Designing an antibody Fv against a tick BACK domain-containing protein

Target, a BACK domain-containing protein from Ixodidae: MHGVLVENVAMLYAAAIKFEAKDLEEFCFRFAMNHLTAVVQTDAFHKLEESAVKSFITKAAVYGAFKY

Starting Fv: VH: EVQLVQSGAEVKKPGASVKVSCKASGYTFTDYHIHWVRQAPGQGLEWMGRIKLSSGKTNYAQKFQGRVTMTRDTSISTAYMELSRLRSDDTAVYYCARAEGGYWGQGTLVTVSS VL: QSVLTQPPSVSEAPRQRVTISCSGSSSDDGDYLVHWYQQLPGKAPKLLIYYDTLRNAGVSDRFSGSKSGTSASLAISGLQSEDEADYYCAALEFKRVRYVFGGGTKLTVL

A model of the two together, with the target as the first chain:
Amino acid sequence: MHGVLVENVAMLYAAAIKFEAKDLEEFCFRFAMNHLTAVVQTDAFHKLEESAVKSFITKAAVYGAFKY
Amino acid sequence: EVQLVQSGAEVKKPGASVKVSCKASGYTFTDYHIHWVRQAPGQGLEWMGRIKLSSGKTNYAQKFQGRVTMTRDTSISTAYMELSRLRSDDTAVYYCARAEGGYWGQGTLVTVSS
Amino acid sequence: QSVLTQPPSVSEAPRQRVTISCSGSSSDDGDYLVHWYQQLPGKAPKLLIYYDTLRNAGVSDRFSGSKSGTSASLAISGLQSEDEADYYCAALEFKRVRYVFGGGTKLTVL
């Protein structure tokens, strides 16, 4: 995925969910998890709608990010 | 290799219907949407609608609402677009595309003439 | 409903840089994402850039996309004769799952 950055990954994740782009959604999720501290501080993350934030947190929980 | 192979050219009279097929291979058919886009001779691209292949759910451009029907048969990995009540300005090349992956069929020329 | 405006044509010399603009109407929800396509004569369109800035696999890094406000741009650097084609933007309306194509831009490399 050429062009996914810390600064845009949250917006791309929301777009991927909205347009049901499975490959982009999974890539953006994994990229965001690998750079989480930086990603949550971006303007793109702060602009996320509640549903996209819920989706991200739910997916992170399934992935095991919040286990213990 | 991802391929989208469309049915052959058609000649129709005004008032008839046409149904174009798009057979997909090289990927899991139901994981993606199929879009239908047409291009009249010498003109630009025009989005007609899309179909979610897992559910059959459709979104049509308002211009085609009531005249277009998009369907699929998951058992043969094939999507269909049917346009009814044809008129001469429906003469165009019709494409199917998997937009997010950037894969397009070869196009199907539909000619509507009296 | 949404209208995407592209210049009908652009031209530039070989090895130079050209930009193609794509401007949307401000009458809808405001947020949209842009895909860019190249169409060679007699061929199906080819995806270059998707979701404003992502470059499709196999597309040269001479192609880049950007967006600012309601205006998107495709930039092509190091122009070559094989870049002569029609270029289309397509808007994906974020709130509604709908697509609109721009009118297309013919690029000539002089």

Binder residues are marked HC (heavy chain) or LC (light chain), and unmarked residues belong to the target. Numbering is sequential along each chain.

The site includes a loop from Met1 to Val4, a nonpolar helical surface formed by Met11, Leu12, Ala15, Phe19 and Leu24, and the charged Glu20, Lys22 and Asp23. Initially LC covers the loop and nonpolar surface, while HC faces those charges. All structures and outcomes here are computed, and none has been checked by experiment.

1. Problem: LC Arg55 rests against His2, and their backbones share a hydrogen bond. What does LC R55N do? Solution: Predicted affinity falls, and the model finds no reliable pose. Asparagine could make the same backbone bond, so the long arginine side chain probably contributes.

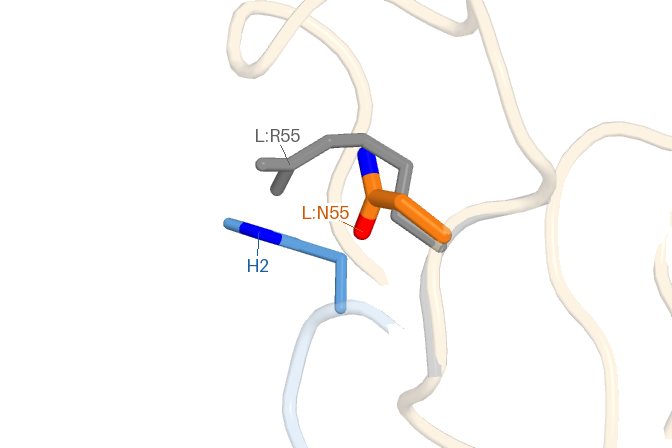
LC R55N beside His2, with the old side chain gray, the new one orange and the target blue. In every panel, a dashed line is a polar contact in that particular model; the text goes by what most predictions agree on, which may be fewer bonds.

2. Problem: HC Tyr32 hydrogen-bonds to Asp23, and LC Phe94 covers Ala15 and Phe19. How do HC Y32F and LC F94E fare together? Solution: The design is a far poorer predicted binder, with no dependable placement. A lost hydrogen bond and a charge against nonpolar surface could both be responsible.

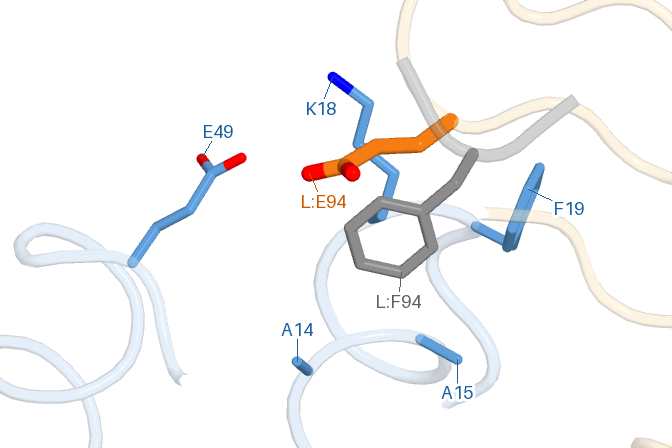
LC F94E, laid onto the earlier pose, near Ala15, Lys18 and Phe19.

3. Problem: LC Glu93 only grazes Phe19. Does shortening it with LC E93D matter? Solution: Predicted affinity rises, and the change is kept. LC Asp93 still just brushes Phe19, and LC Val97 loses contact with that ring, but HC Glu100 now reaches Ala21 and bonds to the backbone of Lys22 and Asp23. The benefit seems indirect.

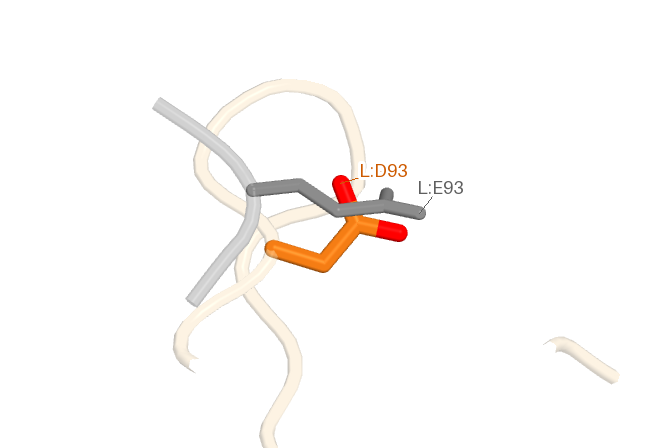
LC E93D, with no target residue near enough to draw.

4. Problem: HC Asp31 now skims Lys22, while HC Glu100 hydrogen-bonds to the backbone from Lys22 to Leu24. What follows from HC D31W with HC E100H? Solution: By the model, binding is much less likely than for the best design so far. No clear pose emerges, perhaps because of tryptophan's bulk, the missing HC Glu100 carboxylate, or both.

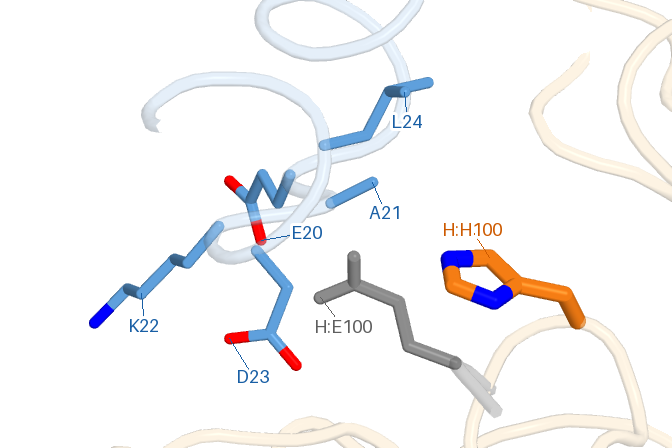
HC E100H, laid onto the earlier pose, beside Glu20 through Leu24.

5. Problem: HC Arg50 lightly touches Glu20, and LC Leu92 leans on Phe19. What about HC R50L with LC L92S? Solution: The pair underperforms badly in silico and cannot be placed with confidence. It removes both a positive charge near Glu20 and nonpolar cover for Phe19, and either could matter.

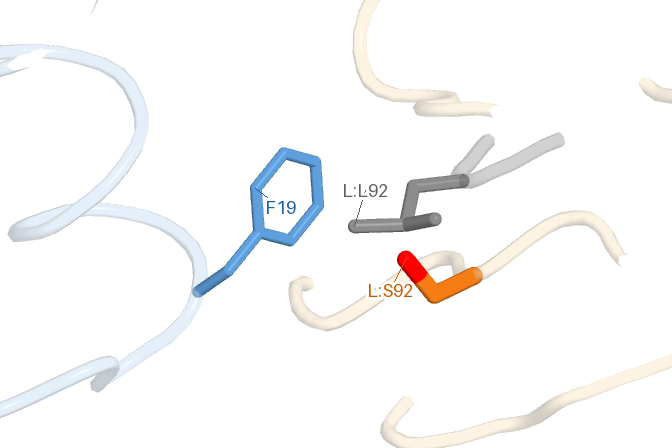
LC L92S beside Phe19.

6. Problem: HC Glu100 bonds to the target backbone but lies close to the like-charged Asp23. How does HC E100L fare? Solution: Predicted affinity falls steeply, leaving no trustworthy pose. Leucine's side chain cannot accept hydrogen bonds, which suggests that those bonds outweigh any repulsion.

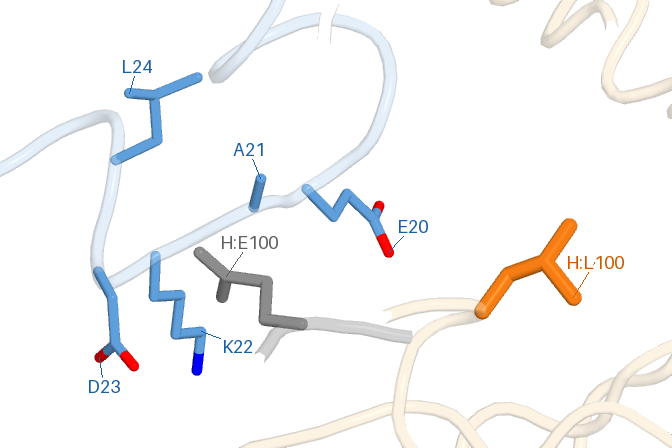
HC E100L, laid onto the earlier pose, beside Glu20 through Leu24.

7. Problem: HC Arg98 forms a salt bridge with Asp23, and LC Leu92 contacts Phe19. What happens with HC R98G and LC L92I? Solution: A much weaker binder is expected, and its position is uncertain. Losing the bridge is a plausible cause, though glycine's flexibility or isoleucine's branching may contribute.

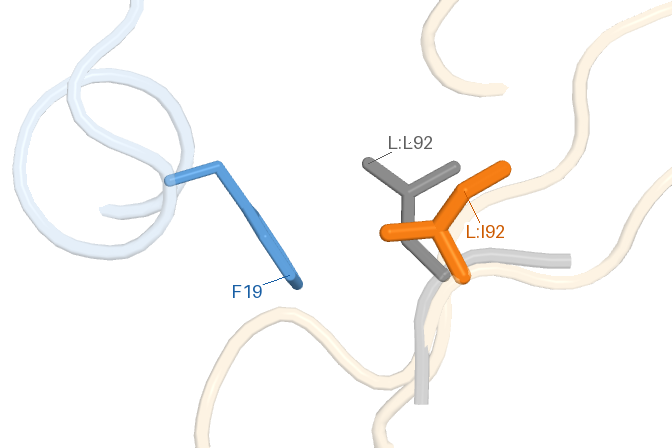
LC L92I, laid onto the earlier pose, beside Phe19.

8. Problem: HC His33 lies against Glu20 and hydrogen-bonds to it. What does HC H33P do? Solution: It outperforms the best design so far in silico and is carried forward. Proline keeps the packing without the bond, HC Arg50 gains a salt bridge to Glu20, LC Phe94 reaches Ala14, and LC Val97 meets Lys18. A compact residue may let its neighbours settle closer.

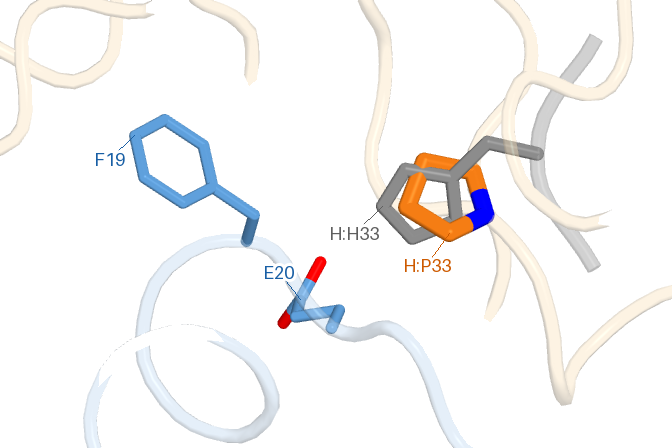
HC H33P beside Phe19 and Glu20.

9. Problem: LC Thr53 brushes His2, while LC Leu54 nestles among Gly3, Val4, Leu12 and Leu24. How do LC T53N and LC L54T fare? Solution: The result is a far poorer predicted binder. The pose shifts, and although LC Asn53 bonds to the His2 backbone, LC Thr54 merely grazes Met1 and LC Tyr51 leaves Leu12 and Ala15. The new bond probably cannot repay the lost nonpolar packing.

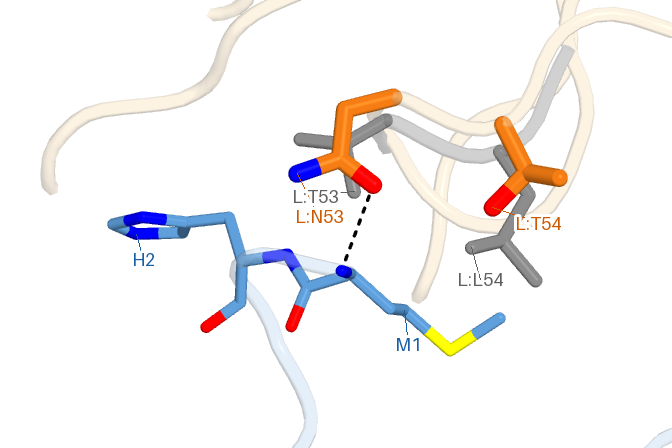
LC T53N and LC L54T near Met1 and His2, with the old binder laid onto the new pose.

10. Problem: LC Leu33 touches Met11, and LC Tyr51 spans Leu12, Ala15, Ala21 and Leu24. What comes of LC L33T with LC Y51T? Solution: Predicted affinity falls. LC Thr33 contacts Phe19 instead, LC Thr51 retains only Leu12, and LC Arg55 loses its backbone bond to His2. Two threonines seem too small to cover this surface.

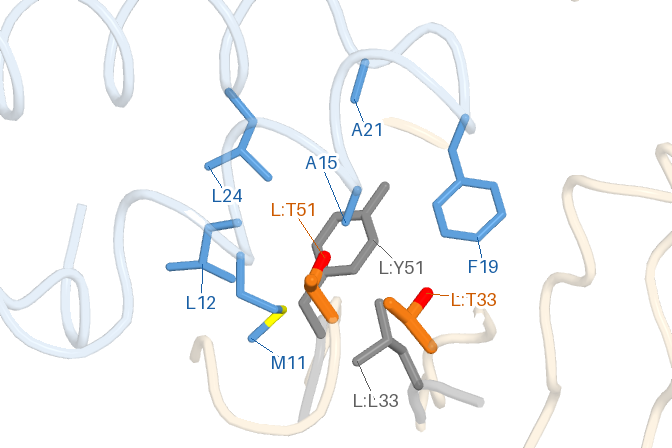
LC L33T and LC Y51T near Met11, Leu12, Ala15, Phe19 and Leu24.

11. Problem: HC Tyr32 both touches and hydrogen-bonds to Asp23. What does HC Y32F do alone? Solution: The design is expected to be a weaker binder. The ring sits against Lys22 and Asp23 but makes no hydrogen bond, so the hydroxyl appears useful.

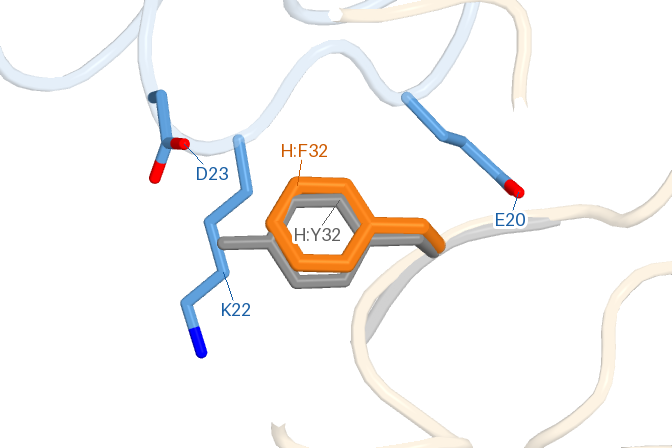
HC Y32F near Glu20, Lys22 and Asp23.

12. Problem: HC Pro33 rests on Glu20. What if HC P33Y replaces it? Solution: Binding becomes far less likely by the model, which settles on no pose. With proline ahead of both histidine and tyrosine, space here is probably limited.

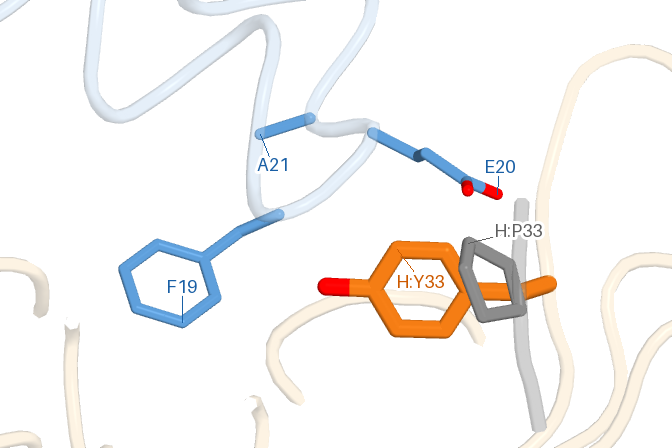
HC P33Y near Phe19, Glu20 and Ala21.

13. Problem: LC Leu33 contacts Met11, and LC Phe94 covers Ala14, Ala15, Lys18 and Phe19. How do LC L33F and LC F94M fare? Solution: This is a better predicted binder, and both changes stay. LC Phe33 reaches Ala15 as well as Met11, while LC Met94 holds Ala15, Lys18 and Phe19. A broader ring and a flexible nonpolar chain may fit the helix better, though neither is tested alone.

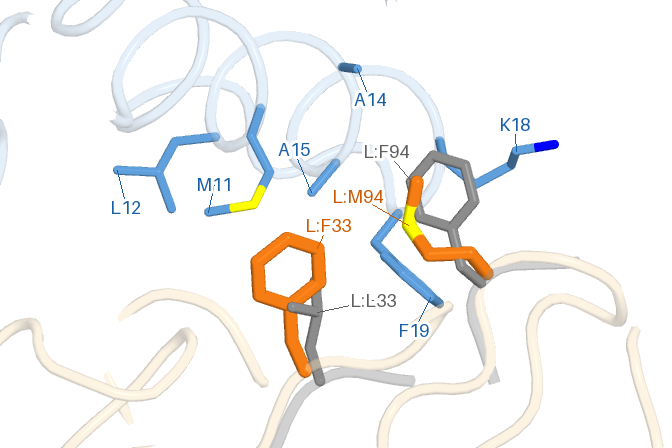
LC L33F and LC F94M near Met11, Ala15, Lys18 and Phe19.

14. Problem: HC Lys57 has no lasting contact with the target. Does HC K57R matter? Solution: Predicted affinity is essentially unchanged, and the change is not kept. Arginine preserves the charge and likewise finds no partner.

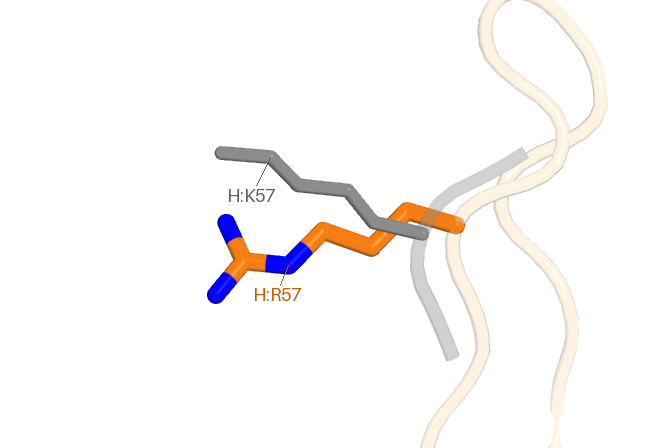
HC K57R, with no target residue near enough to draw.

15. Problem: Neither HC Lys57 nor HC Ala99 consistently touches the target. What about HC K57R with HC A99E? Solution: The design performs about level with the best design so far in silico, and neither change is retained. HC Arg57 stays free, HC Glu99 skims Phe19, and LC Tyr51 gains contact with that ring, apparently to little effect.

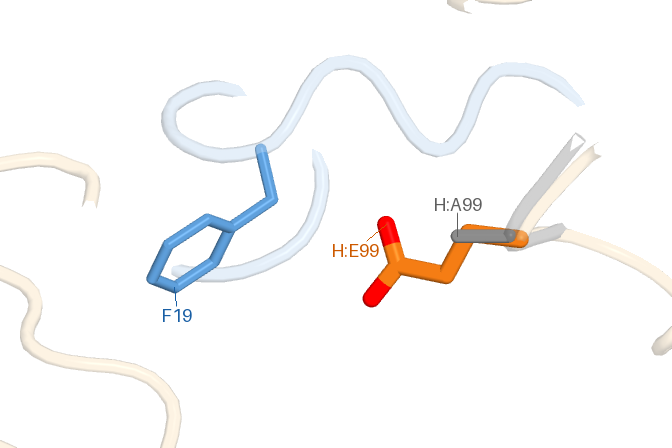
HC A99E beside Phe19.

16. Problem: LC Asn56 makes no persistent target contact. What does LC N56P do? Solution: Predicted affinity falls sharply. Proline also stays clear of the target, yet HC Arg98 loses its salt bridge and HC Glu100 its bonds to Lys22 and Asp23. Local contacts do not explain this, although proline may distort the loop.

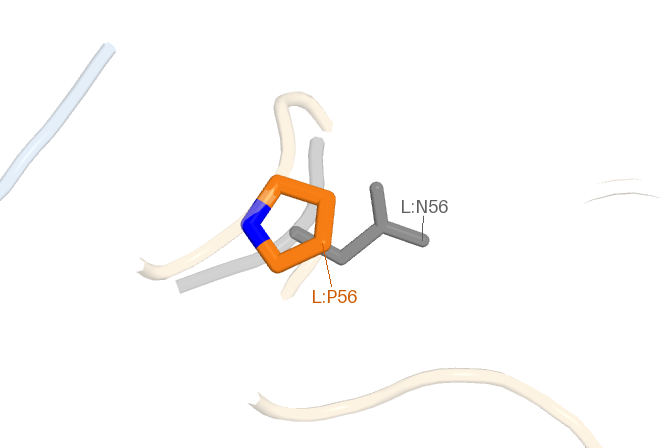
LC N56P, with no target residue near enough to draw.

17. Problem: HC Arg98 pairs with Asp23, and LC Tyr50 brushes Met1. What follows from HC R98D with LC Y50G? Solution: The design underperforms by a wide margin in silico. Neither new residue holds the target, HC Asp31 loses its bridge to Lys22, and HC Glu100 loses backbone bonds. Repulsion from Asp23 is a likely factor, but removing a framework ring may also hurt.

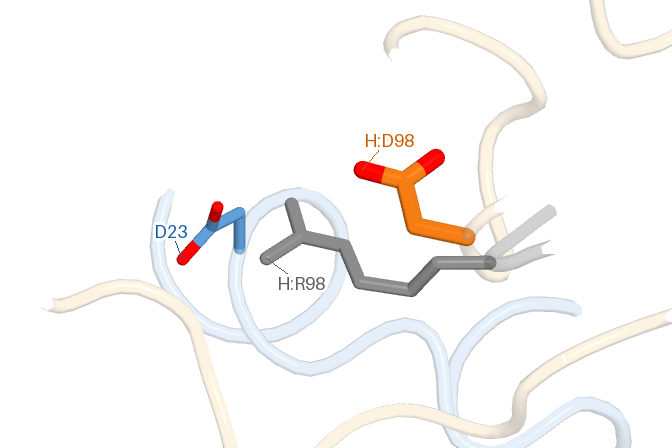
HC R98D beside Asp23.

18. Problem: LC Leu54 sits among Gly3, Val4, Leu12 and Leu24. How does LC L54K fare? Solution: The model expects a far weaker binder and offers no convincing pose. Burying a charge is probably costly, and the earlier threonine design also fits a preference for nonpolar bulk here.

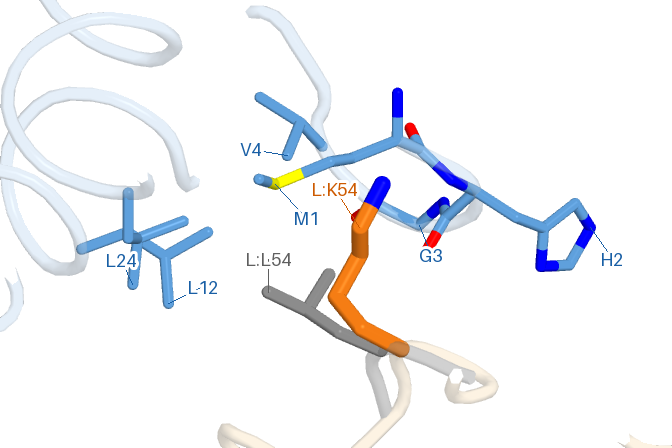
LC L54K, laid onto the earlier pose, near Gly3, Val4, Leu12 and Leu24.

The best overall is design 13, a far better predicted binder than the start, carrying HC H33P, LC L33F, LC E93D and LC F94M: VH: EVQLVQSGAEVKKPGASVKVSCKASGYTFTDYPIHWVRQAPGQGLEWMGRIKLSSGKTNYAQKFQGRVTMTRDTSISTAYMELSRLRSDDTAVYYCARAEGGYWGQGTLVTVSS VL: QSVLTQPPSVSEAPRQRVTISCSGSSSDDGDYFVHWYQQLPGKAPKLLIYYDTLRNAGVSDRFSGSKSGTSASLAISGLQSEDEADYYCAALDMKRVRYVFGGGTKLTVL

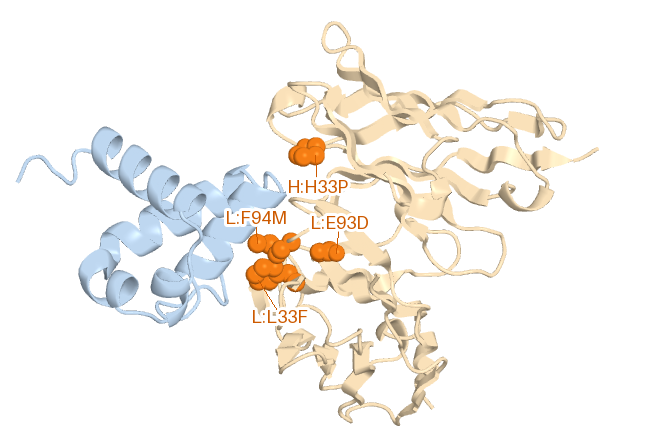
The final complex, with the target pale blue, the binder pale orange and side chains that differ from the start as orange spheres.

The predictions favor a binder with a nonpolar half and a polar half. LC Leu54 fills the patch around Val4, Leu12 and Leu24, the rings of LC Phe33 and LC Tyr51 cover the helix, and LC Leu92 and LC Met94 meet Phe19. At the edges, LC Arg55 holds His2, and aspartate is preferred to glutamate at LC position 93.

On the polar side, Asp23 calls for the positive charge of HC Arg98 and the hydroxyl of HC Tyr32, while the adjoining backbone suits the carboxylate of HC Glu100. HC Asp31 pairs with Lys22, and HC Arg50 and HC Lys52 pair with Glu20 beside a compact HC Pro33.

The predictions argue against charged or small polar residues on the nonpolar surface, bulk at HC position 33, loss of the polar partners around Asp23, and proline at LC position 56, even though that position makes no lasting contact itself.